# Redesigning a minibinder against a SnoaL-like protein

Our target was a SnoaL-like protein from Paenibacillaceae.

Target sequence: MAEDNTRYEQVKMVCGEDCGNAPKKEFLRAFNAAFVCNDIDFIHEKTIEDIHWNIIGRNTLQGKDQVFGMLRKLMDKTPTELIISNIITHGYSGSLNGILNLENNMSYAFCNIFRFNSSLNKTKIKEITSYIIDISK

Starting minibinder: SDITLEEFFNILESVGVTDIFPPEDVREMLSGMADKNGKISEKQYEFVLYGPEHPSLEELAEIMPNVKPEDLPYYREFIEEVKDEIHQ

Backbone model:
């Protein structure tokens, strides 16, 4: 069945002052927005084939099949707002933290640590380490 | 006088740049500079070694003719990091 992407088109995006002007910061902002908006083509283009995703305390995922499978499971509730607080990049590493709000008063605080395969314009995500805390009321 | 891309790569390797940065990224930076004969001018390699710490995109475009304008911010950030290491 085709995915229903219309419910993601209205996700509110909020980003602090740290989100501008650095190319790898713009890249990480776009990458995390693509996760929330289920932009599979963008995520596929911007990840290496053997991407590693460690969700601390929950799952260790290897390769695109497992990563995209988990992404679908995590987005079983409709996101309403992505708040990005900080983006820090240097060299081949970056971090991004914030809050993801979803329908039914679900809310998660998160911090993602990224490793890149390159620091230049052909940069892809090689590794993600995620810390996700349920802060729902 | 002009030097080859490989000659400049060897210089950067000798001063420790490739101990910090992957060689393939260093070569990609240099490919942004080299002419059709694989040569890098004195102005270009002096820009990397001794030029401004925080070059403008206009300055960078003059030195890196092979880099698309939309990619120049990535190359600027990389060159700034390389310059920081050269000065260590």
């Amino acid at each position: 069945m085709a995915e229903d992407n219309t419910r993601y088109e209205q996700v509110k995006m909020v980003c602090g002052e740290d989100c501008g002007n650095a190319p790898k910061k713009e890249f990480l902002r776009a990458f995390n927005a693509a996760f929330v908006c289920n932009d599979i083509d963008f995520i596929h283009e911007k990840t290496i084939e053997d991407i590693h995703w460690n969700i601390i305390g929950r799952n260790t995922l290897q390769g695109k099949d497992q990563v995209f499978g988990m992404l679908r499971k995590l987005m079983d509730k409709t996101p309403t707002e992505l708040i990005i607080s900080n983006i820090i990049t240097h060299g081949y590493s970056g971090s991004l933290n914030g809050i993801l709000n979803l329908e039914n008063n679900m809310s998660y605080a998160f911090c993602n640590i990224f490793r890149f395969n390159s620091s230049l314009n052909k940069t892809k995500i090689k590794e993600i380490t995620s810390y996700i805390i349920d802060i729902s009321k | 006088s002009d030097i080859t891309l490989e000659e400049f790569f060897n210089i950067l390797e000798s001063v420790g740049v490739t101990d910090i940065f992957p060689p393939e990224d260093v070569r990609e930076m240099l490919s942004g500079m080299a002419d059709k004969n694989g040569k890098i001018s004195e102005k270009q390699y002096e820009f990397v070694l001794y030029g401004p710490e925080h070059p403008s995109l206009e300055e960078l475009a003059e030195i890196m003719p092979n880099v698309k304008p939309e990619d120049l911010p990535y190359y600027r950030e990389f060159i700034e990091e390389v310059k920081d290491e050269i000065h260590q």

Every structure and every shift in binding here came from prediction, not from measurement.

## 1. F21Y/Y74W

We began with F21Y/Y74W. In a binder loop, Phe21 only grazed target Tyr92. On the binder's fifth helix, Tyr74 lay against target Pro23, Leu120 and Asn121 and hydrogen-bonded to the Pro23 backbone.

Against the target, this form was predicted to perform better than the starting binder, so it became the template, the best design so far and the base for further replacements. Trp74 gave up the hydrogen bond but kept those neighbors and added target Lys24, Phe27 and Thr123, while Tyr21 remained peripheral. The broader indole ring probably covered this patch more fully, although the two replacements were not separated.

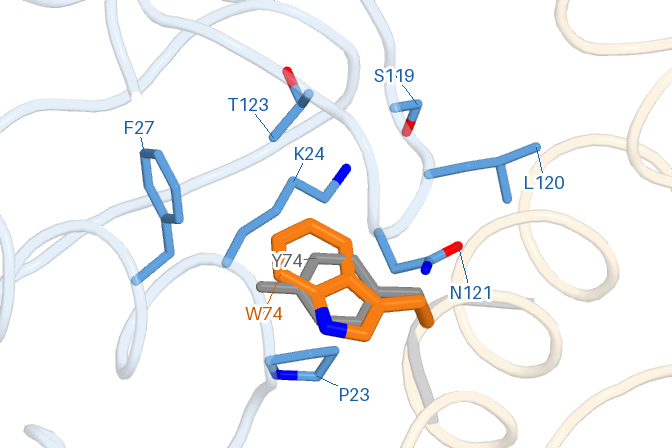
Y74W near target Pro23, Phe27 and Leu120, with the old side chain gray, the new one orange and target residues blue. Only one of the repeated predictions is pictured each time, with dashes for its possible hydrogen bonds; the description keeps to bonds found in a majority of the models.

## 2. M29F/D84A

Next came M29F/D84A. Met29, on the binder's second helix, brushed target Leu120, and Asp84, on the fifth, had no lasting contact with the target.

The modeled complex suggested that the pair tightened binding relative to the template, and both were kept. Phe29 still only brushed Leu120, and Ala84 found no partner. Elsewhere, binder Glu85 gained a hydrogen bond to target His90, while binder Asp25 drew away from Leu120. These contacts offered no clear explanation, so the benefit may have been indirect.

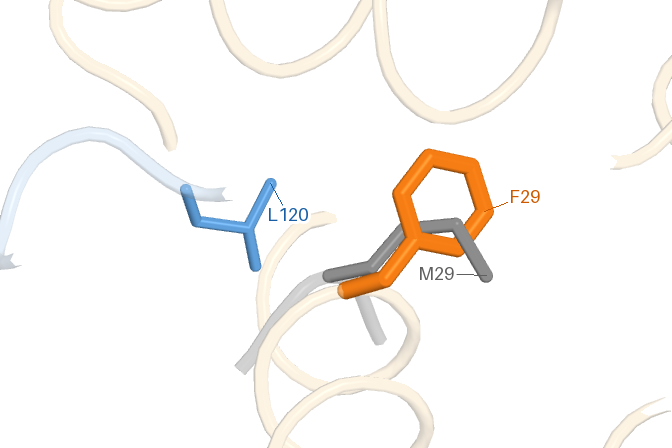
M29F beside target Leu120.

## 3. P22K

P22K replaced a binder loop proline that rested on target Tyr92.

With lysine in place, the binder plausibly bound better, according to the prediction, and this became the template. Lys22 stayed against Tyr92, hydrogen-bonded to it through its own backbone, and also bonded to the backbone of target Asn117. Binder Tyr21 settled onto target Gly91, though binder Glu28 lost a salt bridge to target Lys122. Proline lacks an amide hydrogen and restricts the chain, so removing it may have freed the loop to bond.

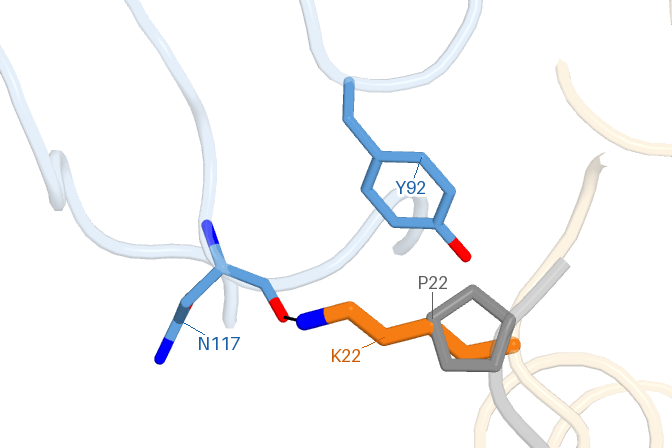
P22K with target Tyr92 and Asn117.

## 4. W74Q/F78Q

W74Q/F78Q put polar amides in place of two rings on the binder's fifth helix. Trp74 had covered the patch around target Pro23, Phe27 and Leu120, and Phe78 had leaned on target Ser119 and Leu120.

Compared with the template, the pair was predicted to reduce affinity sharply and was dropped. The binder could not be placed reliably, leaving no new contacts to read. Loss of buried nonpolar surface was a reasonable guess, with neither position singled out.

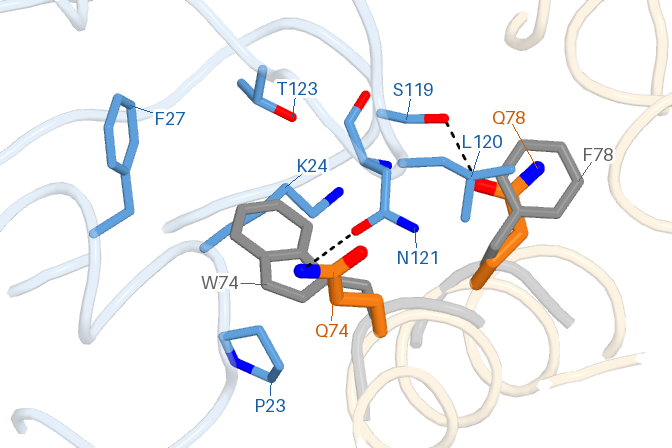
W74Q/F78Q with target Pro23, Phe27, Ser119 and Leu120.

## 5. E81Q

Further along that helix, E81Q replaced a glutamate that formed a salt bridge with target Lys24, touched target His90 and hydrogen-bonded to the backbone of target Gly91.

The expected effect on affinity was strongly detrimental, so the template stayed. Gln81 lost all of those contacts and merely skimmed target Ser119. Since glutamine is nearly the same size as glutamate, the missing negative charge was the likely cause.

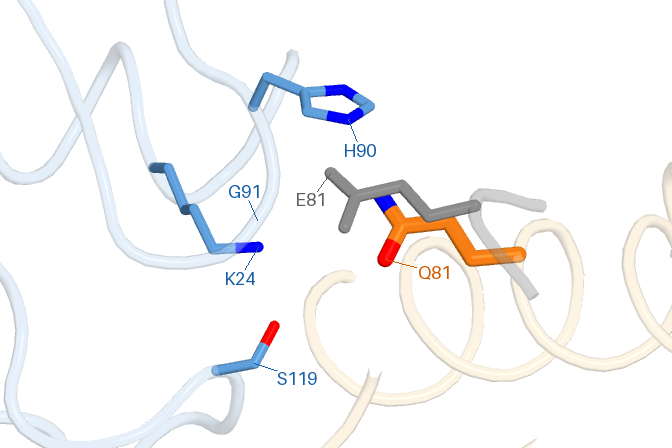
E81Q near target Lys24, His90, Gly91 and Ser119.

## 6. Y21F/E81D

Y21F/E81D removed the hydroxyl from binder Tyr21, which sat against target Gly91 and Tyr92, and shortened binder Glu81, the partner of target Lys24, His90 and Gly91.

This design came out as a weaker predicted hit than the template and was set aside. Asp81 kept only the Lys24 salt bridge, and Phe21 kept only Tyr92. The shorter acid may have lacked reach, but the loop replacement could also have contributed.

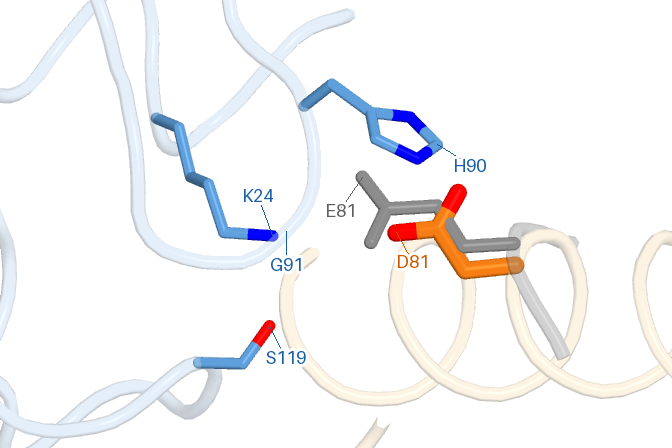
E81D facing target Lys24, His90 and Gly91.

## 7. D25E/E81D

D25E/E81D lengthened one binder acid and shortened another. Asp25, on the second helix, hydrogen-bonded to target Tyr92, Ser118 and the Ser119 backbone, while Glu81 engaged target Lys24, His90 and Gly91.

This form was computed to perform far worse against the target than the template, and it went no further. Yet both new acids kept their predecessors' partners. Binder Trp74 lost target Phe27, and binder Glu77 gained a hydrogen bond to target Thr89. Perhaps the binder shifted to accommodate the new lengths, but the contacts did not account for so large a drop.

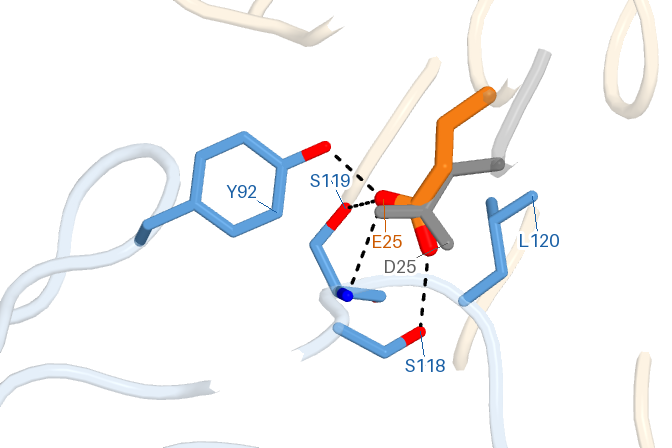
D25E among target Tyr92, Ser118 and Ser119.

## 8. W74M

W74M changed only the binder tryptophan that spanned target Pro23, Lys24, Phe27, Leu120, Asn121 and Thr123.

The modeled complex suggested much looser binding than the template's, so tryptophan stayed. Met74 reached only Pro23. Target Asn121 also changed partners, leaving binder Asp71 for binder Glu28 and Tyr75. Being hydrophobic was apparently not enough here; the patch seemed to need a broad, rigid ring.

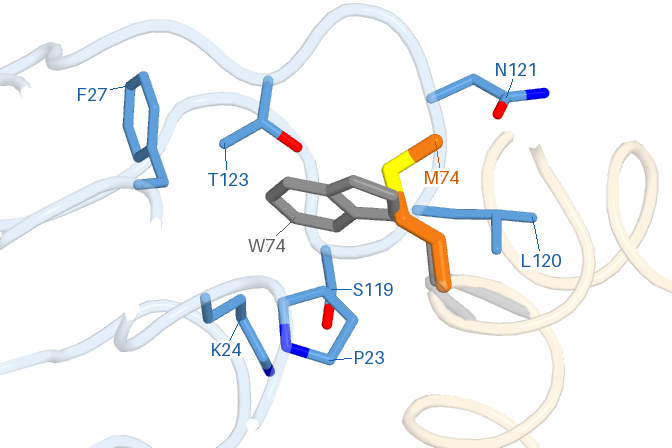
W74M with target Pro23, Phe27, Leu120 and Asn121.

## 9. Y75P

One position along the binder helix, Y75P replaced a tyrosine lying against target Leu120.

With proline in place, the binder was expected to bind far worse than the template, and the replacement was discarded. Pro75 made no stable target contact, and binder Phe78 lost touch with target Ser119. Besides removing a ring, proline probably distorted the helix that carried much of the interface.

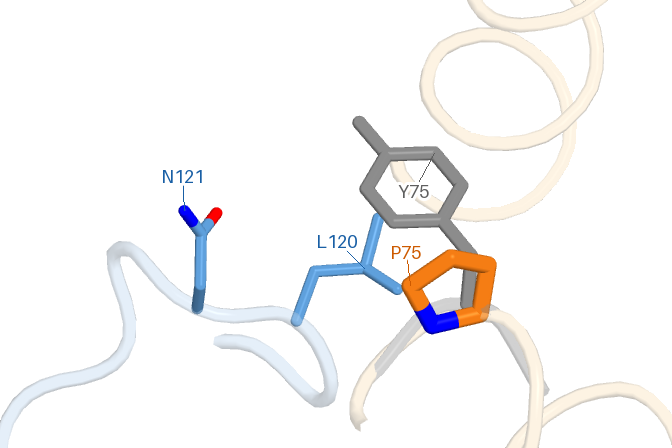
Y75P near target Leu120 and Asn121.

## 10. Y21F/E81H

Y21F/E81H again altered binder Tyr21, next to target Gly91 and Tyr92, together with binder Glu81, the salt-bridge partner of target Lys24.

The pair was predicted to lower affinity compared with the template and was not kept. His81 had no persistent partner, and binder Glu77 also let go of Lys24. Phe21 touched target Tyr92 and Ser119, and binder Glu28 regained its bridge to target Lys122. A mostly neutral histidine presumably could not stand in for the acid, though its effect was not isolated.

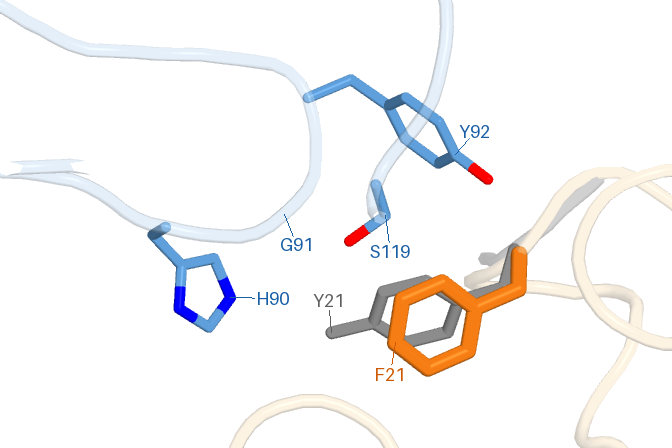
Y21F beside target Gly91, Tyr92 and Ser119.

## 11. E77D

E77D trimmed a glutamate on the binder's fifth helix that lay along target Pro23 and Lys24 and hydrogen-bonded to the Lys24 backbone.

The computed effect on affinity was detrimental, leaving the template unchanged. Asp77 held on to Pro23 but lost Lys24. With the charge preserved, the shorter reach was the likeliest explanation.

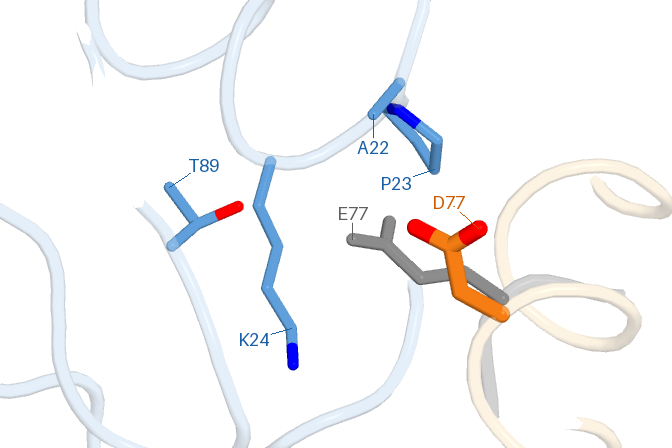
E77D with target Pro23 and Lys24.

## 12. Y75H/E77Y

In Y75H/E77Y, binder Tyr75, the neighbor of target Leu120, became a smaller polar ring, and binder Glu77, against target Pro23 and Lys24, became a bulky aromatic.

The prediction made this a far weaker hit than the template, and it was dropped. No trustworthy arrangement of the complex emerged, so contacts could not tell us why, or which replacement mattered more.

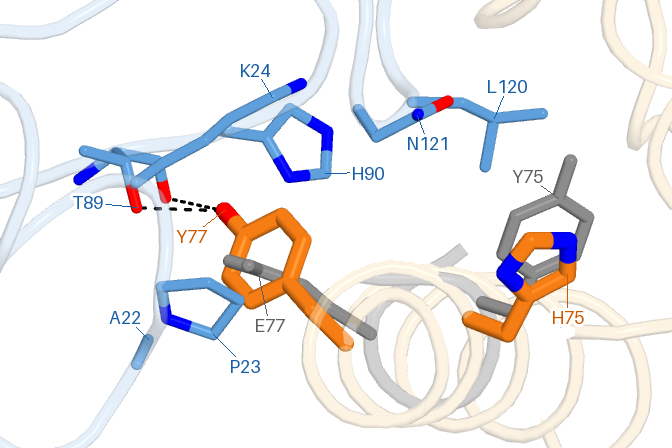
Y75H/E77Y with target Pro23, Lys24 and Leu120.

## 13. W74N/F78W

W74N/F78W removed the binder's indole from the patch around target Pro23 and Phe27 and installed one where Phe78 met target Ser119 and Leu120.

Against the target, this form performed far worse than the template in the prediction, and neither replacement was retained. Trp78 kept both neighbors and hydrogen-bonded to Ser119, but Asn74 scarcely reached the target. Target Asn121 again traded binder Asp71 for Glu28 and Tyr75. A larger ring at 78 apparently could not make up for the one lost at 74.

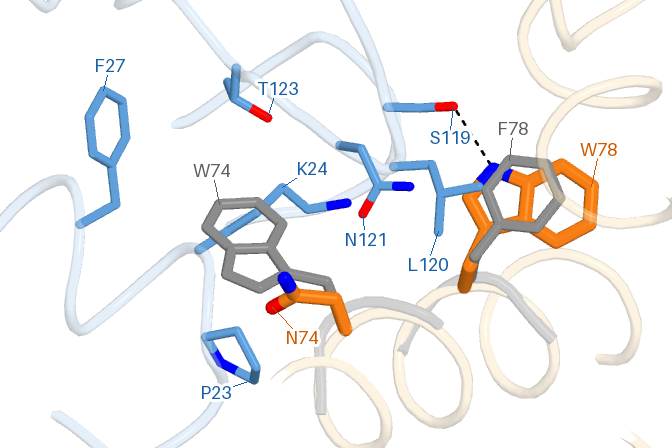
W74N/F78W near target Pro23, Phe27, Ser119 and Leu120.

## 14. E85D

Near the binder's C-terminus, E85D shortened a helical glutamate that made only glancing contact with target His90.

The modeled complex suggested tighter binding than the template's, and the replacement was carried forward. Asp85 both rested against His90 and hydrogen-bonded to it. The shorter, less flexible side chain may have held its carboxylate at a better distance from the imidazole.

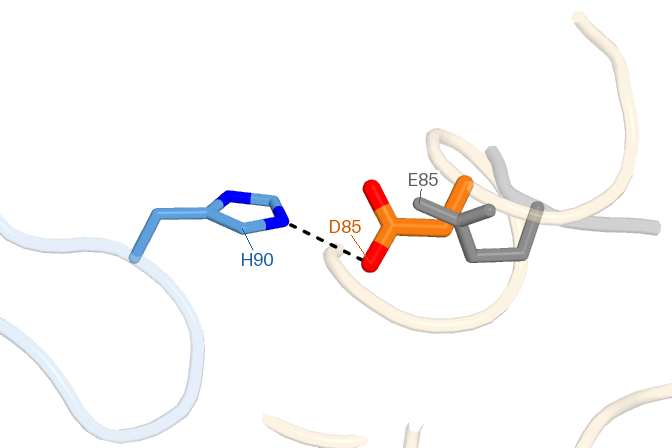
E85D beside target His90.

## 15. D71Q/Y75F

D71Q/Y75F neutralized binder Asp71, which hydrogen-bonded to target Asn121 from the fifth helix, and took the hydroxyl from binder Tyr75, beside target Leu120.

With both in place, the modeled binder plausibly bound about as well as the template, which stayed as it was. Gln71 and Phe75 reproduced the old contacts. This suggested that a neutral hydrogen-bonding group sufficed at 71, and a plain ring at 75.

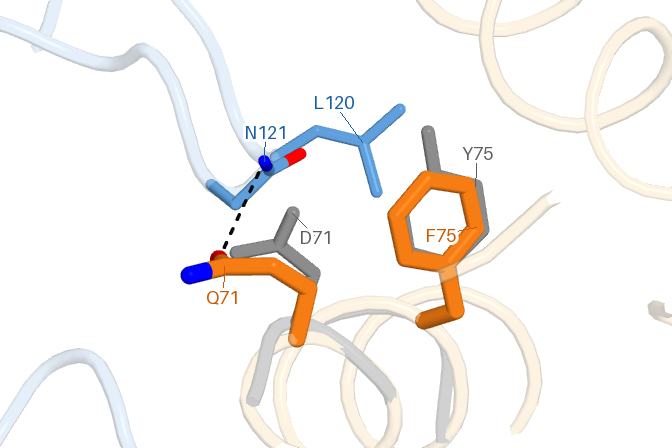
D71Q/Y75F with target Leu120 and Asn121.

## 16. W74T/Y75T

W74T/Y75T put small, branched threonines in place of binder Trp74, on the patch around target Pro23 and Phe27, and binder Tyr75, on target Leu120.

Compared with the template, the pair was predicted to reduce affinity and was set aside. Thr74 touched only Leu120, Thr75 hardly reached it, and binder Asp71 lost target Asn121. Reduced aromatic coverage was again the probable cause, though the contacts did not explain why the drop was milder than with W74M.

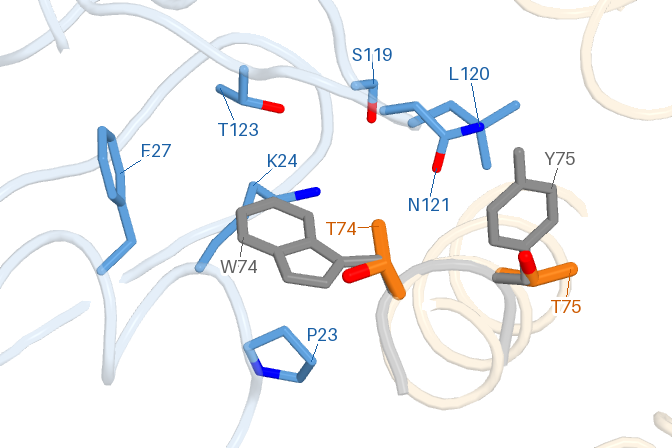
W74T/Y75T near target Pro23, Phe27, Leu120 and Asn121.

## 17. K22F

Back in the binder loop, K22F replaced the lysine that lay on target Tyr92 and hydrogen-bonded to both it and the backbone of target Asn117.

No real effect on affinity was expected, and the template kept lysine. Phe22 lost the Asn117 bond but preserved the packing and its own backbone bond to Tyr92. The earlier gain from P22K therefore probably owed more to removing proline than to adding a charge.

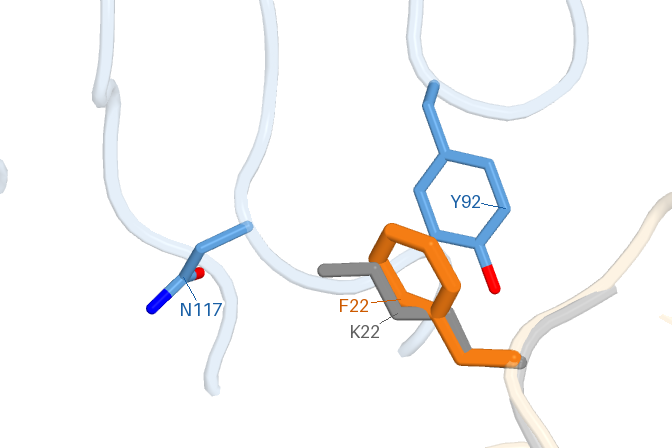
K22F with target Tyr92 and Asn117.

## 18. E28D

E28D shortened a glutamate on the binder's second helix that touched target Leu120 and, in this template, formed a salt bridge with target Lys122.

The design was a predicted hit comparable to the template and was not adopted. Asp28 kept Leu120 and lost the bridge. That pairing had come and gone in earlier designs, and it seemed to contribute little.

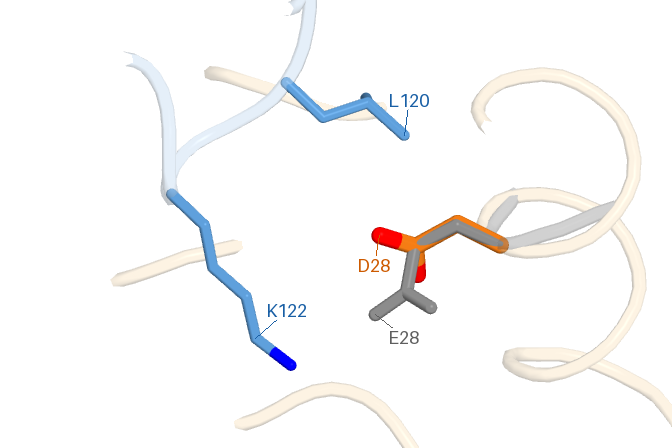
E28D beside target Leu120 and Lys122.

## The resulting binder and what the target wanted

The best design overall was design 14, carrying F21Y/P22K/M29F/Y74W/D84A/E85D. It was predicted to bind far better than the starting binder, with a confidently modeled interface.

Final sequence: SDITLEEFFNILESVGVTDIYKPEDVREFLSGMADKNGKISEKQYEFVLYGPEHPSLEELAEIMPNVKPEDLPWYREFIEEVKADIHQ

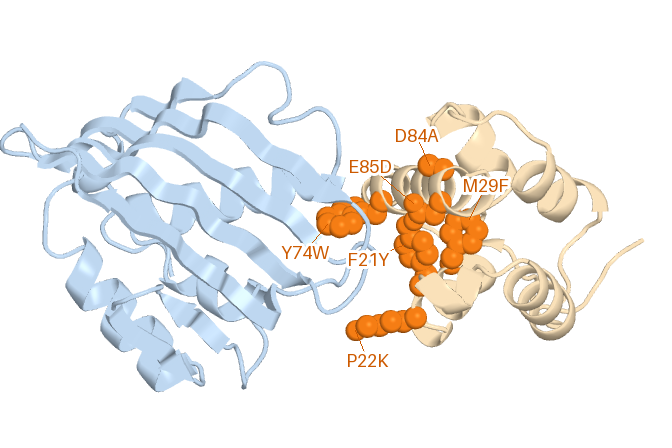
The whole final complex, with the target pale blue, the binder pale orange and side chains that differ from the start as orange spheres.

So what did the predictions favor? They favored an aromatic face on the binder's fifth helix: tryptophan at 74, spread over target Pro23, Phe27 and Leu120, with tyrosine or phenylalanine at 75 and phenylalanine at 78 also meeting Leu120, though 78 was never varied alone. Beside that face they favored acids of particular lengths, with glutamates at 77 and 81 reaching target Lys24 and aspartate at 85 meeting target His90.

Around target Tyr92, the preferred binder offered Tyr21, Asp25 and a residue at 22 whose backbone could hydrogen-bond, although the choices at 21 and 25 were only tested alongside other replacements. There was room for lysine or phenylalanine at 22, either acid at 28, and aspartate or glutamine at 71.

The predictions argued against shrinking the side chain at binder position 74, removing the charge at 81, shortening the acid at 77 and probably at 81, and putting proline into the helix at 75.